The target is asparaginase from Xanthomonas.

Target sequence: MEDLLIVTTGGTIDKIYFDDKSDYQIGDPQIGQILKELGVTFRFTVIPIIRKDSLHITQEDRELIRATIQAQPARQVLITHGTDSMVETGKVLQSIADKTIVMTGALNPARFRGSDAEFNIGCAVGAVQTLPAGVYIAMNGRIWNPETVRKNVAANRFEPV

Starting minibinder: DRLFEELRRLVERIRAKRNERYSKRAESLFEFAEELYESGDEEYEEPGQAYKAVLEYFLKEAN

Modelled complex:
Amino acid sequence: MEDLLIVTTGGTIDKIYFDDKSDYQIGDPQIGQILKELGVTFRFTVIPIIRKDSLHITQEDRELIRATIQAQPARQVLITHGTDSMVETGKVLQSIADKTIVMTGALNPARFRGSDAEFNIGCAVGAVQTLPAGVYIAMNGRIWNPETVRKNVAANRFEPV
Amino acid sequence: DRLFEELRRLVERIRAKRNERYSKRAESLFEFAEELYESGDEEYEEPGQAYKAVLEYFLKEAN
Repeated sequence: MEDLLIVTTGGTIDKIYFDDKSDYQIGDPQIGQILKELGVTFRFTVIPIIRKDSLHITQEDRELIRATIQAQPARQVLITHGTDSMVETGKVLQSIADKTIVMTGALNPARFRGSDAEFNIGCAVGAVQTLPAGVYIAMNGRIWNPETVRKNVAANRFEPV
Repeated sequence: DRLFEELRRLVERIRAKRNERYSKRAESLFEFAEELYESGDEEYEEPGQAYKAVLEYFLKEAN
């Protein structure tokens, strides 16, 4: 496994709730501390570039994500991204031809007990070191092609188009 | 810190190109780099070098 570049953009994985007011913000990236606490043996670099709910991610933001990845020598890239527009970003990243890029996120904040965050990160780390060059989404225990997956909002999960 | 000052100079050079798109991108990235630097933290060197590479790329693209 090569050194892993991790680009963070926010999303539910990084949500912080204030007391029980239902107020929240997208906080600092959680993935770096998660990986350190899990004792991973590969080197990684976390570069935060966006701190947004995915409903607020713009096409200009998606271009920033693409440009950031293209600017780096890393061939193995993991992206944390909000789930509602993850597919749209995955489609933009398809223009990157020589890297293995795996997007993931969480349906529940990483700070919540029982969150899916660590599971999704684990699936993404496994996928990024084993799959050929391409763009992938690791959610719900599956590795998806961004061109053939959608988020079913009512079911709160990813499924085939 | 020498690396952080290099980042600041790169942003200024990108802004001098007068390309609004890349200026906005550079300023956004610098805000994140600044937050990490001000956190006083243990592992700024690696993310700082990553931001530097991105800003150098933007500088070339802003021509």

All structures and binding outcomes here are computational predictions, not measurements.

In trial 1, Y51A is predicted to compromise binding severely relative to the template, meaning the best design so far, here the starting one. Binder Tyr51, in helix 3, rests against target Ile47 and hydrogen-bonds to the backbone of target Pro48. Alanine offers neither the ring nor the hydroxyl, and the variant cannot be placed reliably on the target.

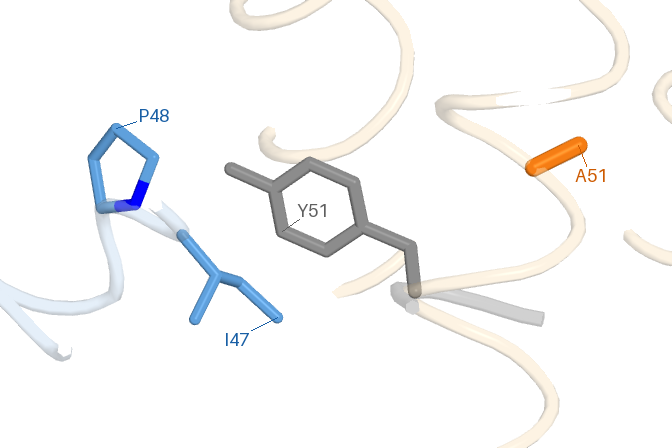
Y51A overlaid on the template's pose near target Ile47 and Pro48, with the old side chain gray, the new one orange and target residues blue. Each close-up shows one of several predicted models, with close polar atoms joined by dashes; only those that persist from model to model count as bonds in the text.

Trial 2 makes P47S, and the result is a poorer predicted binder than the template. Binder Pro47, near the start of helix 3, only grazes target Thr45 and Val46, as does serine. The contacts do not explain the loss, though proline's rigid backbone may matter.

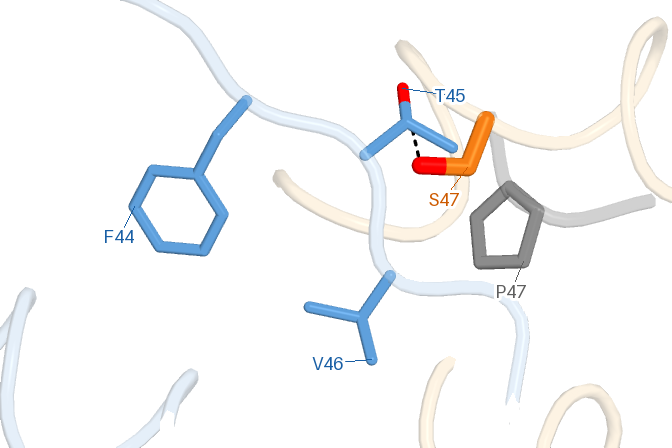
P47S beside target Phe44, Thr45 and Val46.

The Y51L variant of trial 3 is expected to bind far less strongly. Leucine is hydrophobic but cannot reproduce tyrosine's flat ring against target Ile47 or its hydrogen bond to Pro48. No dependable binding mode emerges, suggesting that greasy bulk is not enough.

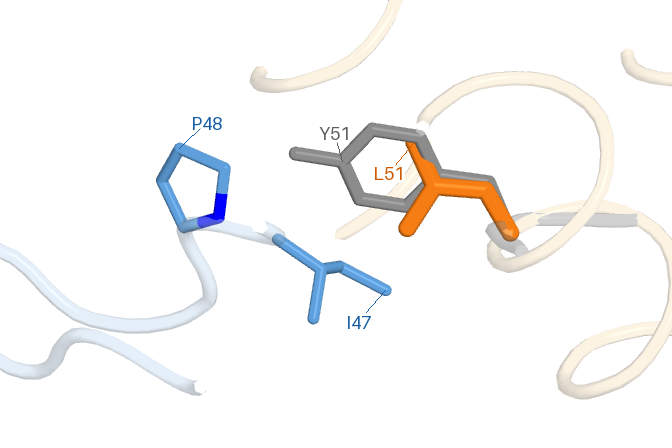
Y51L overlaid on the template's pose, with target Ile47 and Pro48.

For F32E in trial 4, predicted affinity is heavily compromised. Binder Phe32, in helix 2, lies across target Pro48, Ile49, Ile50 and Arg51. Glutamate puts a charge against this mostly nonpolar stretch, probably at a cost that the nearby arginine cannot repay, and the variant's position becomes uncertain.

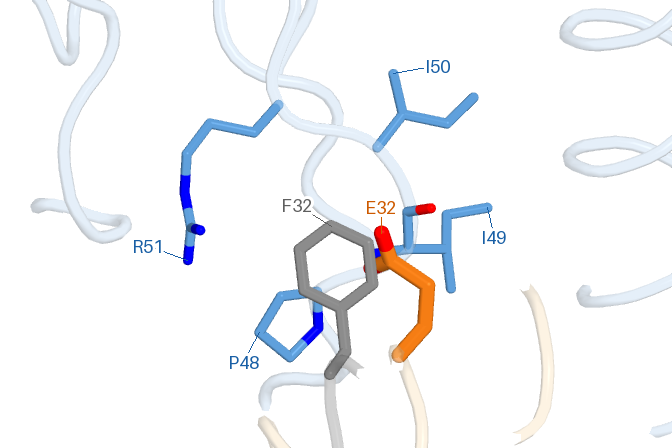
F32E overlaid on the template's pose, with target Pro48, Ile49, Ile50 and Arg51.

In trial 5, R25I should, by prediction, bind less tightly than the template. Binder Arg25, in helix 2, forms a salt bridge with target Glu60 and leans on Leu64. Isoleucine touches both without pairing charges. Binder Lys24 picks up a bridge to Glu60 and binder Tyr57 gains a hydrogen bond to target Arg66, so the contacts give no simple reason for the decline.

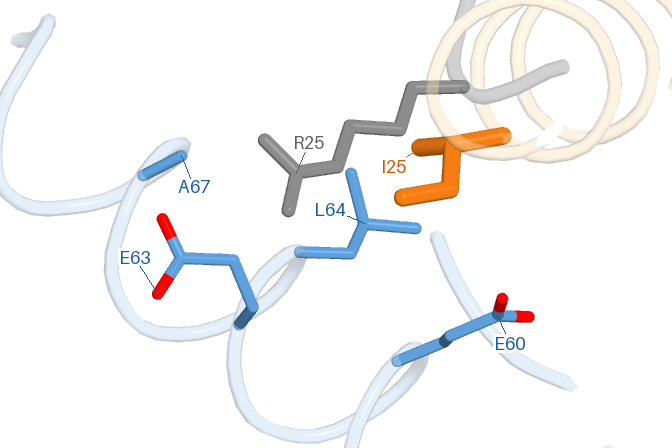
R25I among target Glu60, Glu63, Leu64 and Ala67.

S28A, in trial 6, appears to weaken computed binding. Neither serine nor alanine at this helix 2 position of the binder makes lasting contact with the target, leaving the loss unexplained.

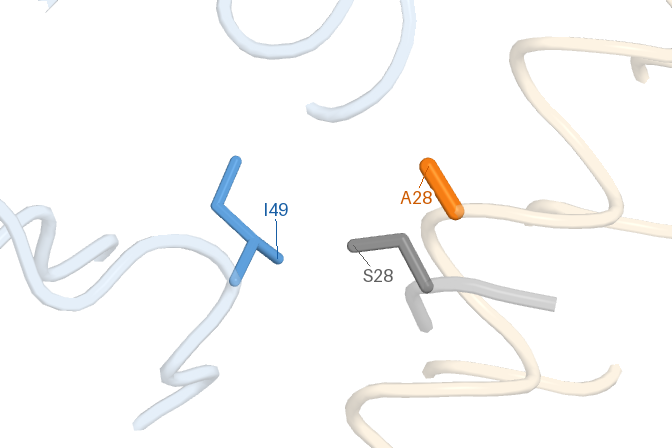
S28A near target Ile49.

Trial 7 brings P47Y, again a poorer predicted binder than the template. Tyrosine settles against target Val46, where proline only brushes Thr45 and Val46. The firmer contact apparently does not make up for replacing proline.

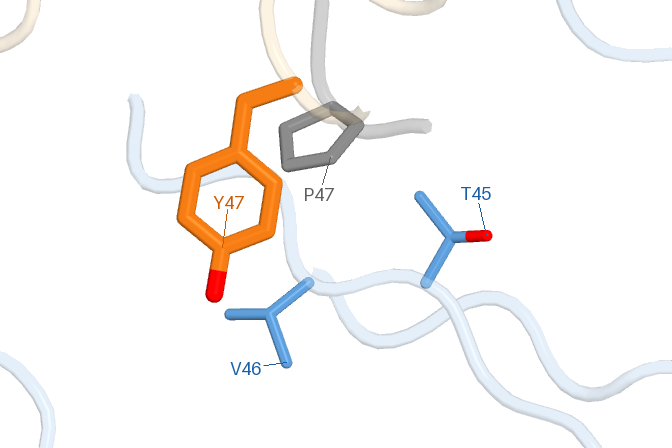
P47Y next to target Thr45 and Val46.

The L29Y variant of trial 8 is modelled as binding much less strongly. Binder Leu29, in helix 2, meets target Ile49. Tyrosine keeps that contact, reaches target Leu64 and hydrogen-bonds to Thr68. These additions do not account for the drop, but the larger, more polar side chain may fit poorly between the two proteins.

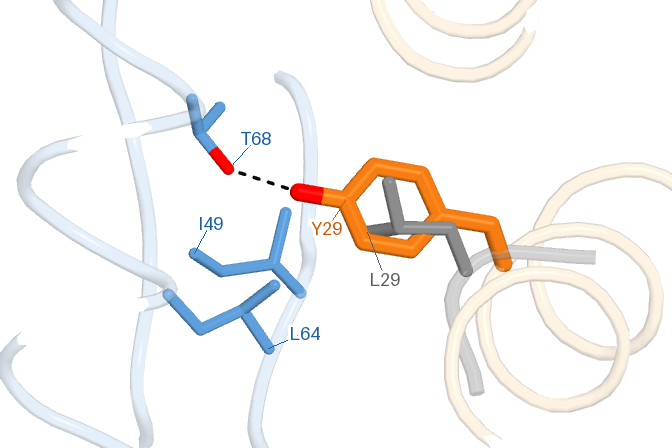
L29Y with target Ile49, Leu64 and Thr68.

Predicted affinity for Y57M, in trial 9, is sharply reduced. Binder Tyr57, in helix 3, covers Ala67 and Ala71 on the target's helix, and methionine reaches the same pair. A broad, rigid ring may cover these small residues better than a flexible chain does.

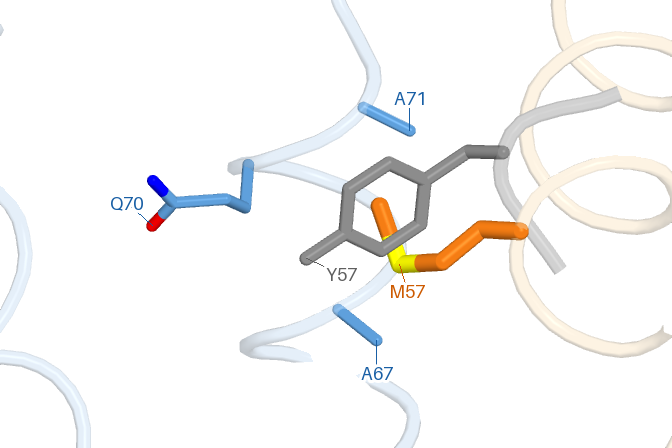
Y57M facing target Ala67, Gln70 and Ala71.

In trial 10, P47W is expected to bind far less tightly than the template. Despite its size, tryptophan skims target Thr45 and Val46 just as proline does. It adds no real packing, and the contacts leave the size of the loss unexplained.

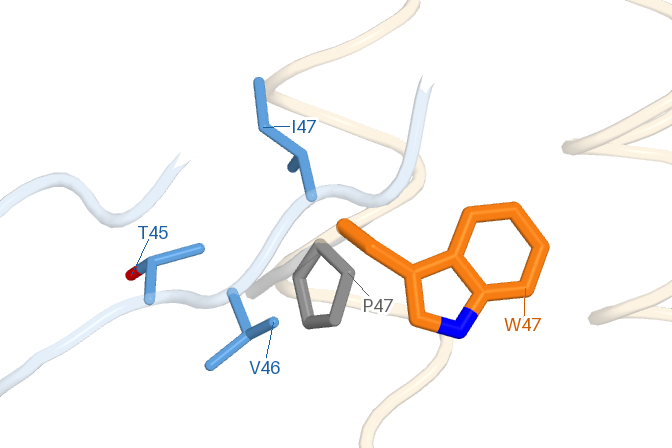
P47W alongside target Thr45, Val46 and Ile47.

L36P, in trial 11, appears to damage predicted binding badly. Binder Leu36 has no persistent contact with the target, yet the variant lacks a credible docked position. Proline probably disrupts helix 2, which also carries binder Phe32 and Glu35.

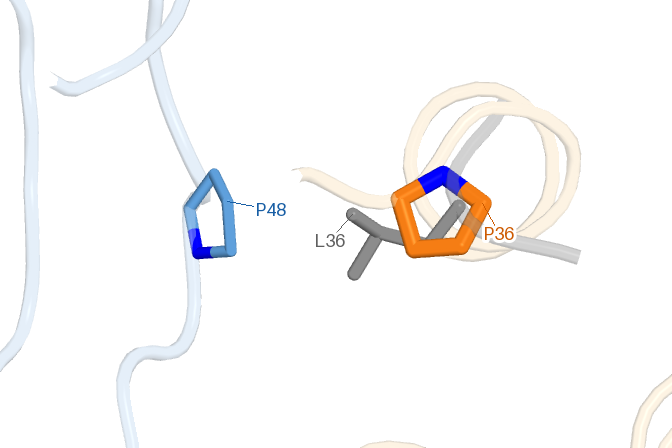
L36P overlaid on the template's pose, near target Pro48.

Trial 12 makes Y51M, a much poorer predicted binder than the template. Like alanine and leucine, methionine yields no trustworthy complex. All three lack tyrosine's ring for target Ile47 and its hydroxyl for the Pro48 backbone, so these trials cannot separate the two contributions.

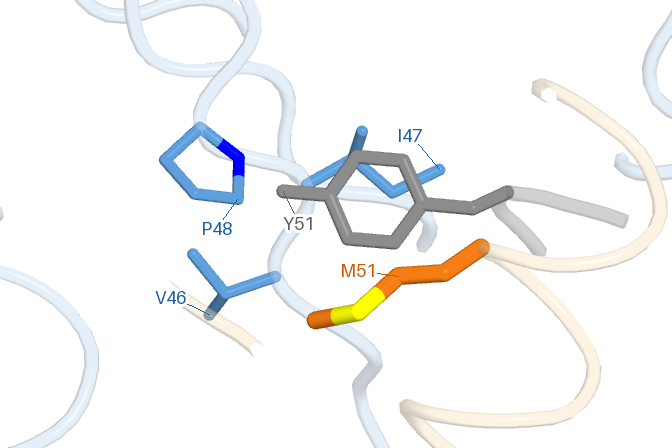
Y51M with target Val46, Ile47 and Pro48.

The P47A variant of trial 13 is predicted to bind far less strongly, and its placement is unreliable. Proline's light touch on target Thr45 and Val46 hardly explains this. Since small, polar and aromatic replacements all fare worse, proline's likely role is to shape the start of the binder's helix 3.

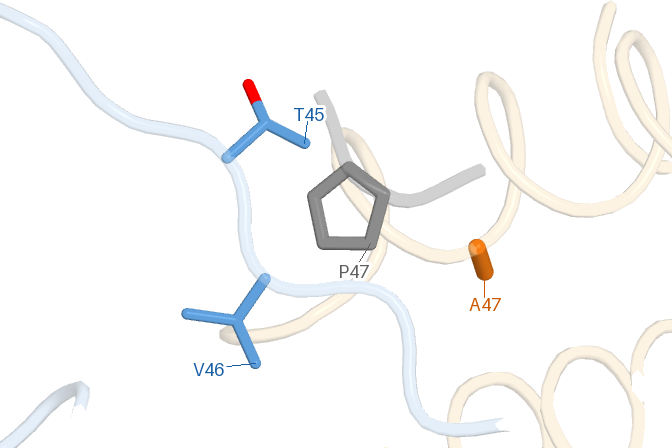
P47A overlaid on the template's pose, with target Thr45 and Val46.

For A50N in trial 14, computed affinity is greatly diminished. Binder Ala50, in helix 3, sits against target Ile47 while its backbone hydrogen-bonds to target Gln72. The variant finds no convincing fit, perhaps because asparagine is too large and polar for so close an approach.

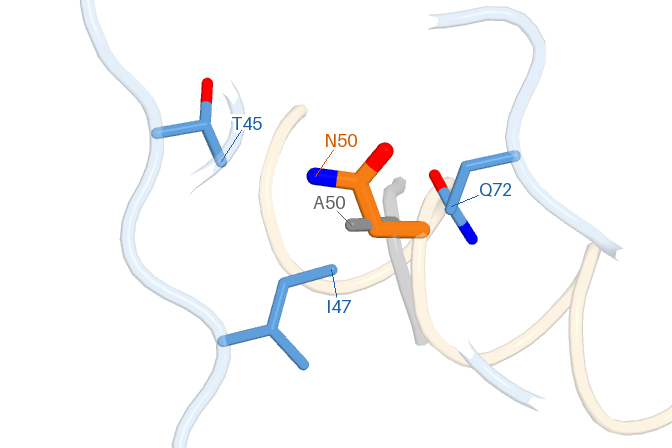
A50N overlaid on the template's pose, with target Thr45, Ile47 and Gln72.

In trial 15, E35P is expected to bind less tightly than the template. Binder Glu35 forms a salt bridge with target Arg51, whereas proline holds no stable contact and the binder shifts on the target. The lost charge pair and strain in helix 2 could both contribute.

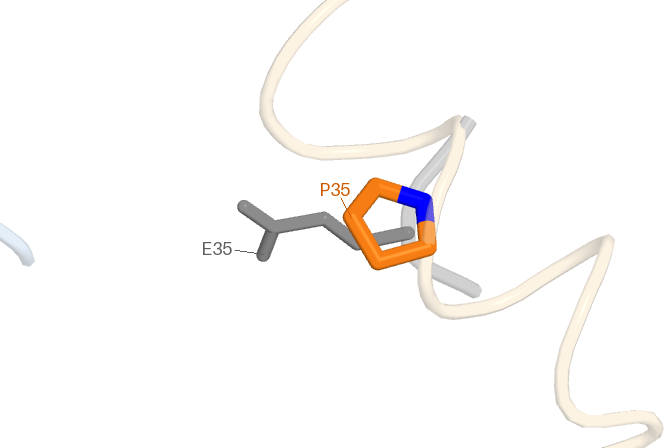
E35P with the old binder overlaid on the new pose and no target residue close enough to draw.

A53N, in trial 16, appears to boost predicted binding greatly. Binder Ala53, in helix 3, scarcely reaches target Ala71 and Gln72. Asparagine rests on Ala71 and hydrogen-bonds to Gln72, while binder Tyr57 gains contact with target Gln70. The amide seems to have the length and polarity to engage the spot where the target's helix ends. A53N is carried forward into the template.

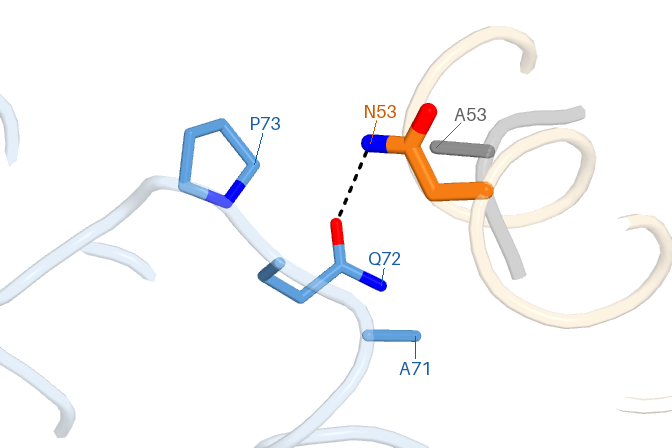
A53N beside target Ala71, Gln72 and Pro73.

Trial 17 adds R25V, predicted to be about on par with the new template. Valine gives up binder Arg25's salt bridge to target Glu60 and only brushes Leu64, and binder Tyr57 loses its contact with target Gln70. The bridge therefore seems dispensable in this background, although the short side chain brings no gain. The substitution is not kept.

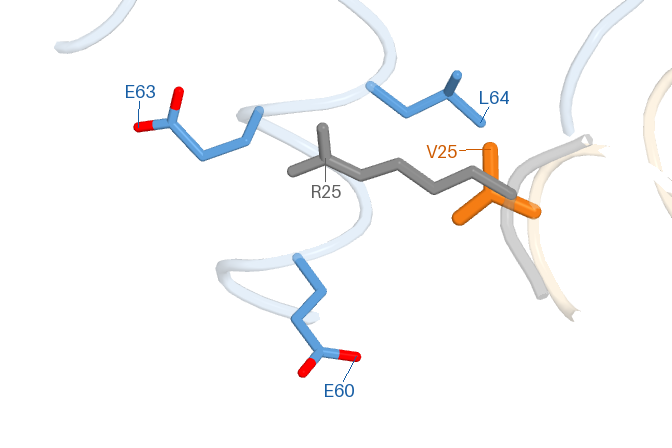
R25V near target Glu60, Glu63 and Leu64.

The R25F variant of trial 18 is predicted to bind more strongly than the template. Phenylalanine trades the salt bridge for packing across Glu60, Glu63 and Leu64 on the target's helix. Binder Tyr57 gains a hydrogen bond to target Arg66, and binder Arg21 loses its packing against Glu60 but still forms a salt bridge with it. The ring probably helps by covering more of the helix than isoleucine or valine can, although isoleucine was tried only on the earlier template. R25F is kept.

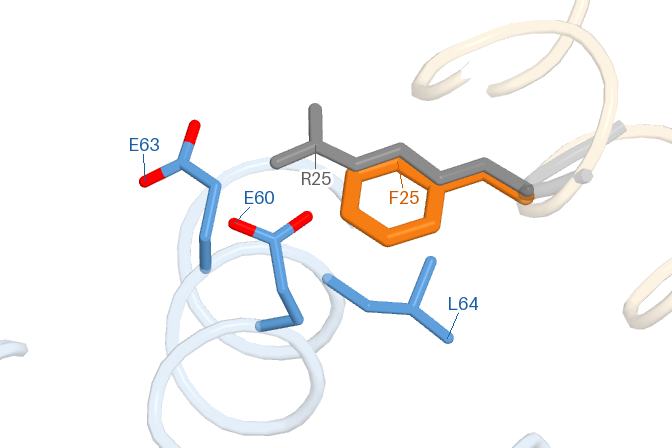
R25F against target Glu60, Glu63 and Leu64.

The best design overall is R25F+A53N. It has a confidently modelled interface and is predicted to bind far better than the starting design.

Final sequence: DRLFEELRRLVERIRAKRNERYSKFAESLFEFAEELYESGDEEYEEPGQAYKNVLEYFLKEAN

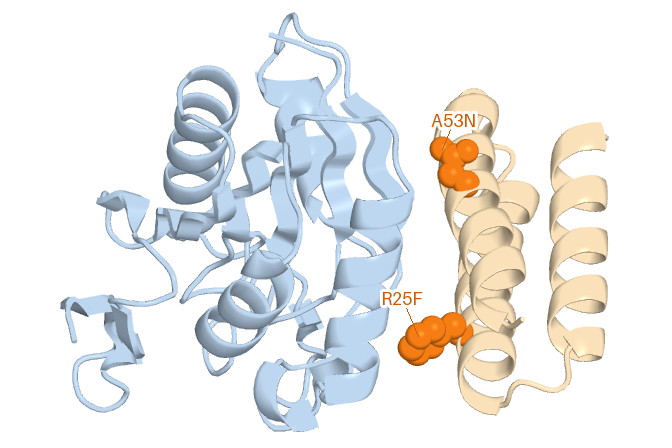
The final complex, with the target pale blue, the binder pale orange and the side chains that differ from the start as orange spheres.

The predictions favor a binder that covers two target surfaces, the strand and loop from Ile47 to Arg51 and the helix from Glu60 to Ala71. On the first, they favor binder Phe32 across target Pro48 to Arg51, binder Tyr51 on Ile47 with a hydrogen bond to the Pro48 backbone, a small binder Ala50 against Ile47, and a compact, nonpolar binder Leu29 at Ile49. On the second, they favor aromatic rings: binder Phe25 over target Glu60, Glu63 and Leu64, and binder Tyr57 over Ala67, Gln70 and Ala71. Binder Val54 and Phe58 also touch this helix, at Thr68 and Leu64, but were not varied.

Polar side chains are favored where they have a partner, above all binder Asn53 with target Gln72. The final model also pairs binder Glu35 with target Arg51, despite the like-charged target Asp28 nearby, and the untested binder Arg21 with target Glu60.

The predictions disfavor aliphatic replacements for binder Tyr51 or Tyr57, an acid at binder position 32, tyrosine at 29, asparagine at 50 and prolines in helix 2. They also favor keeping binder Pro47 and Ser28, although these make little or no contact with the target.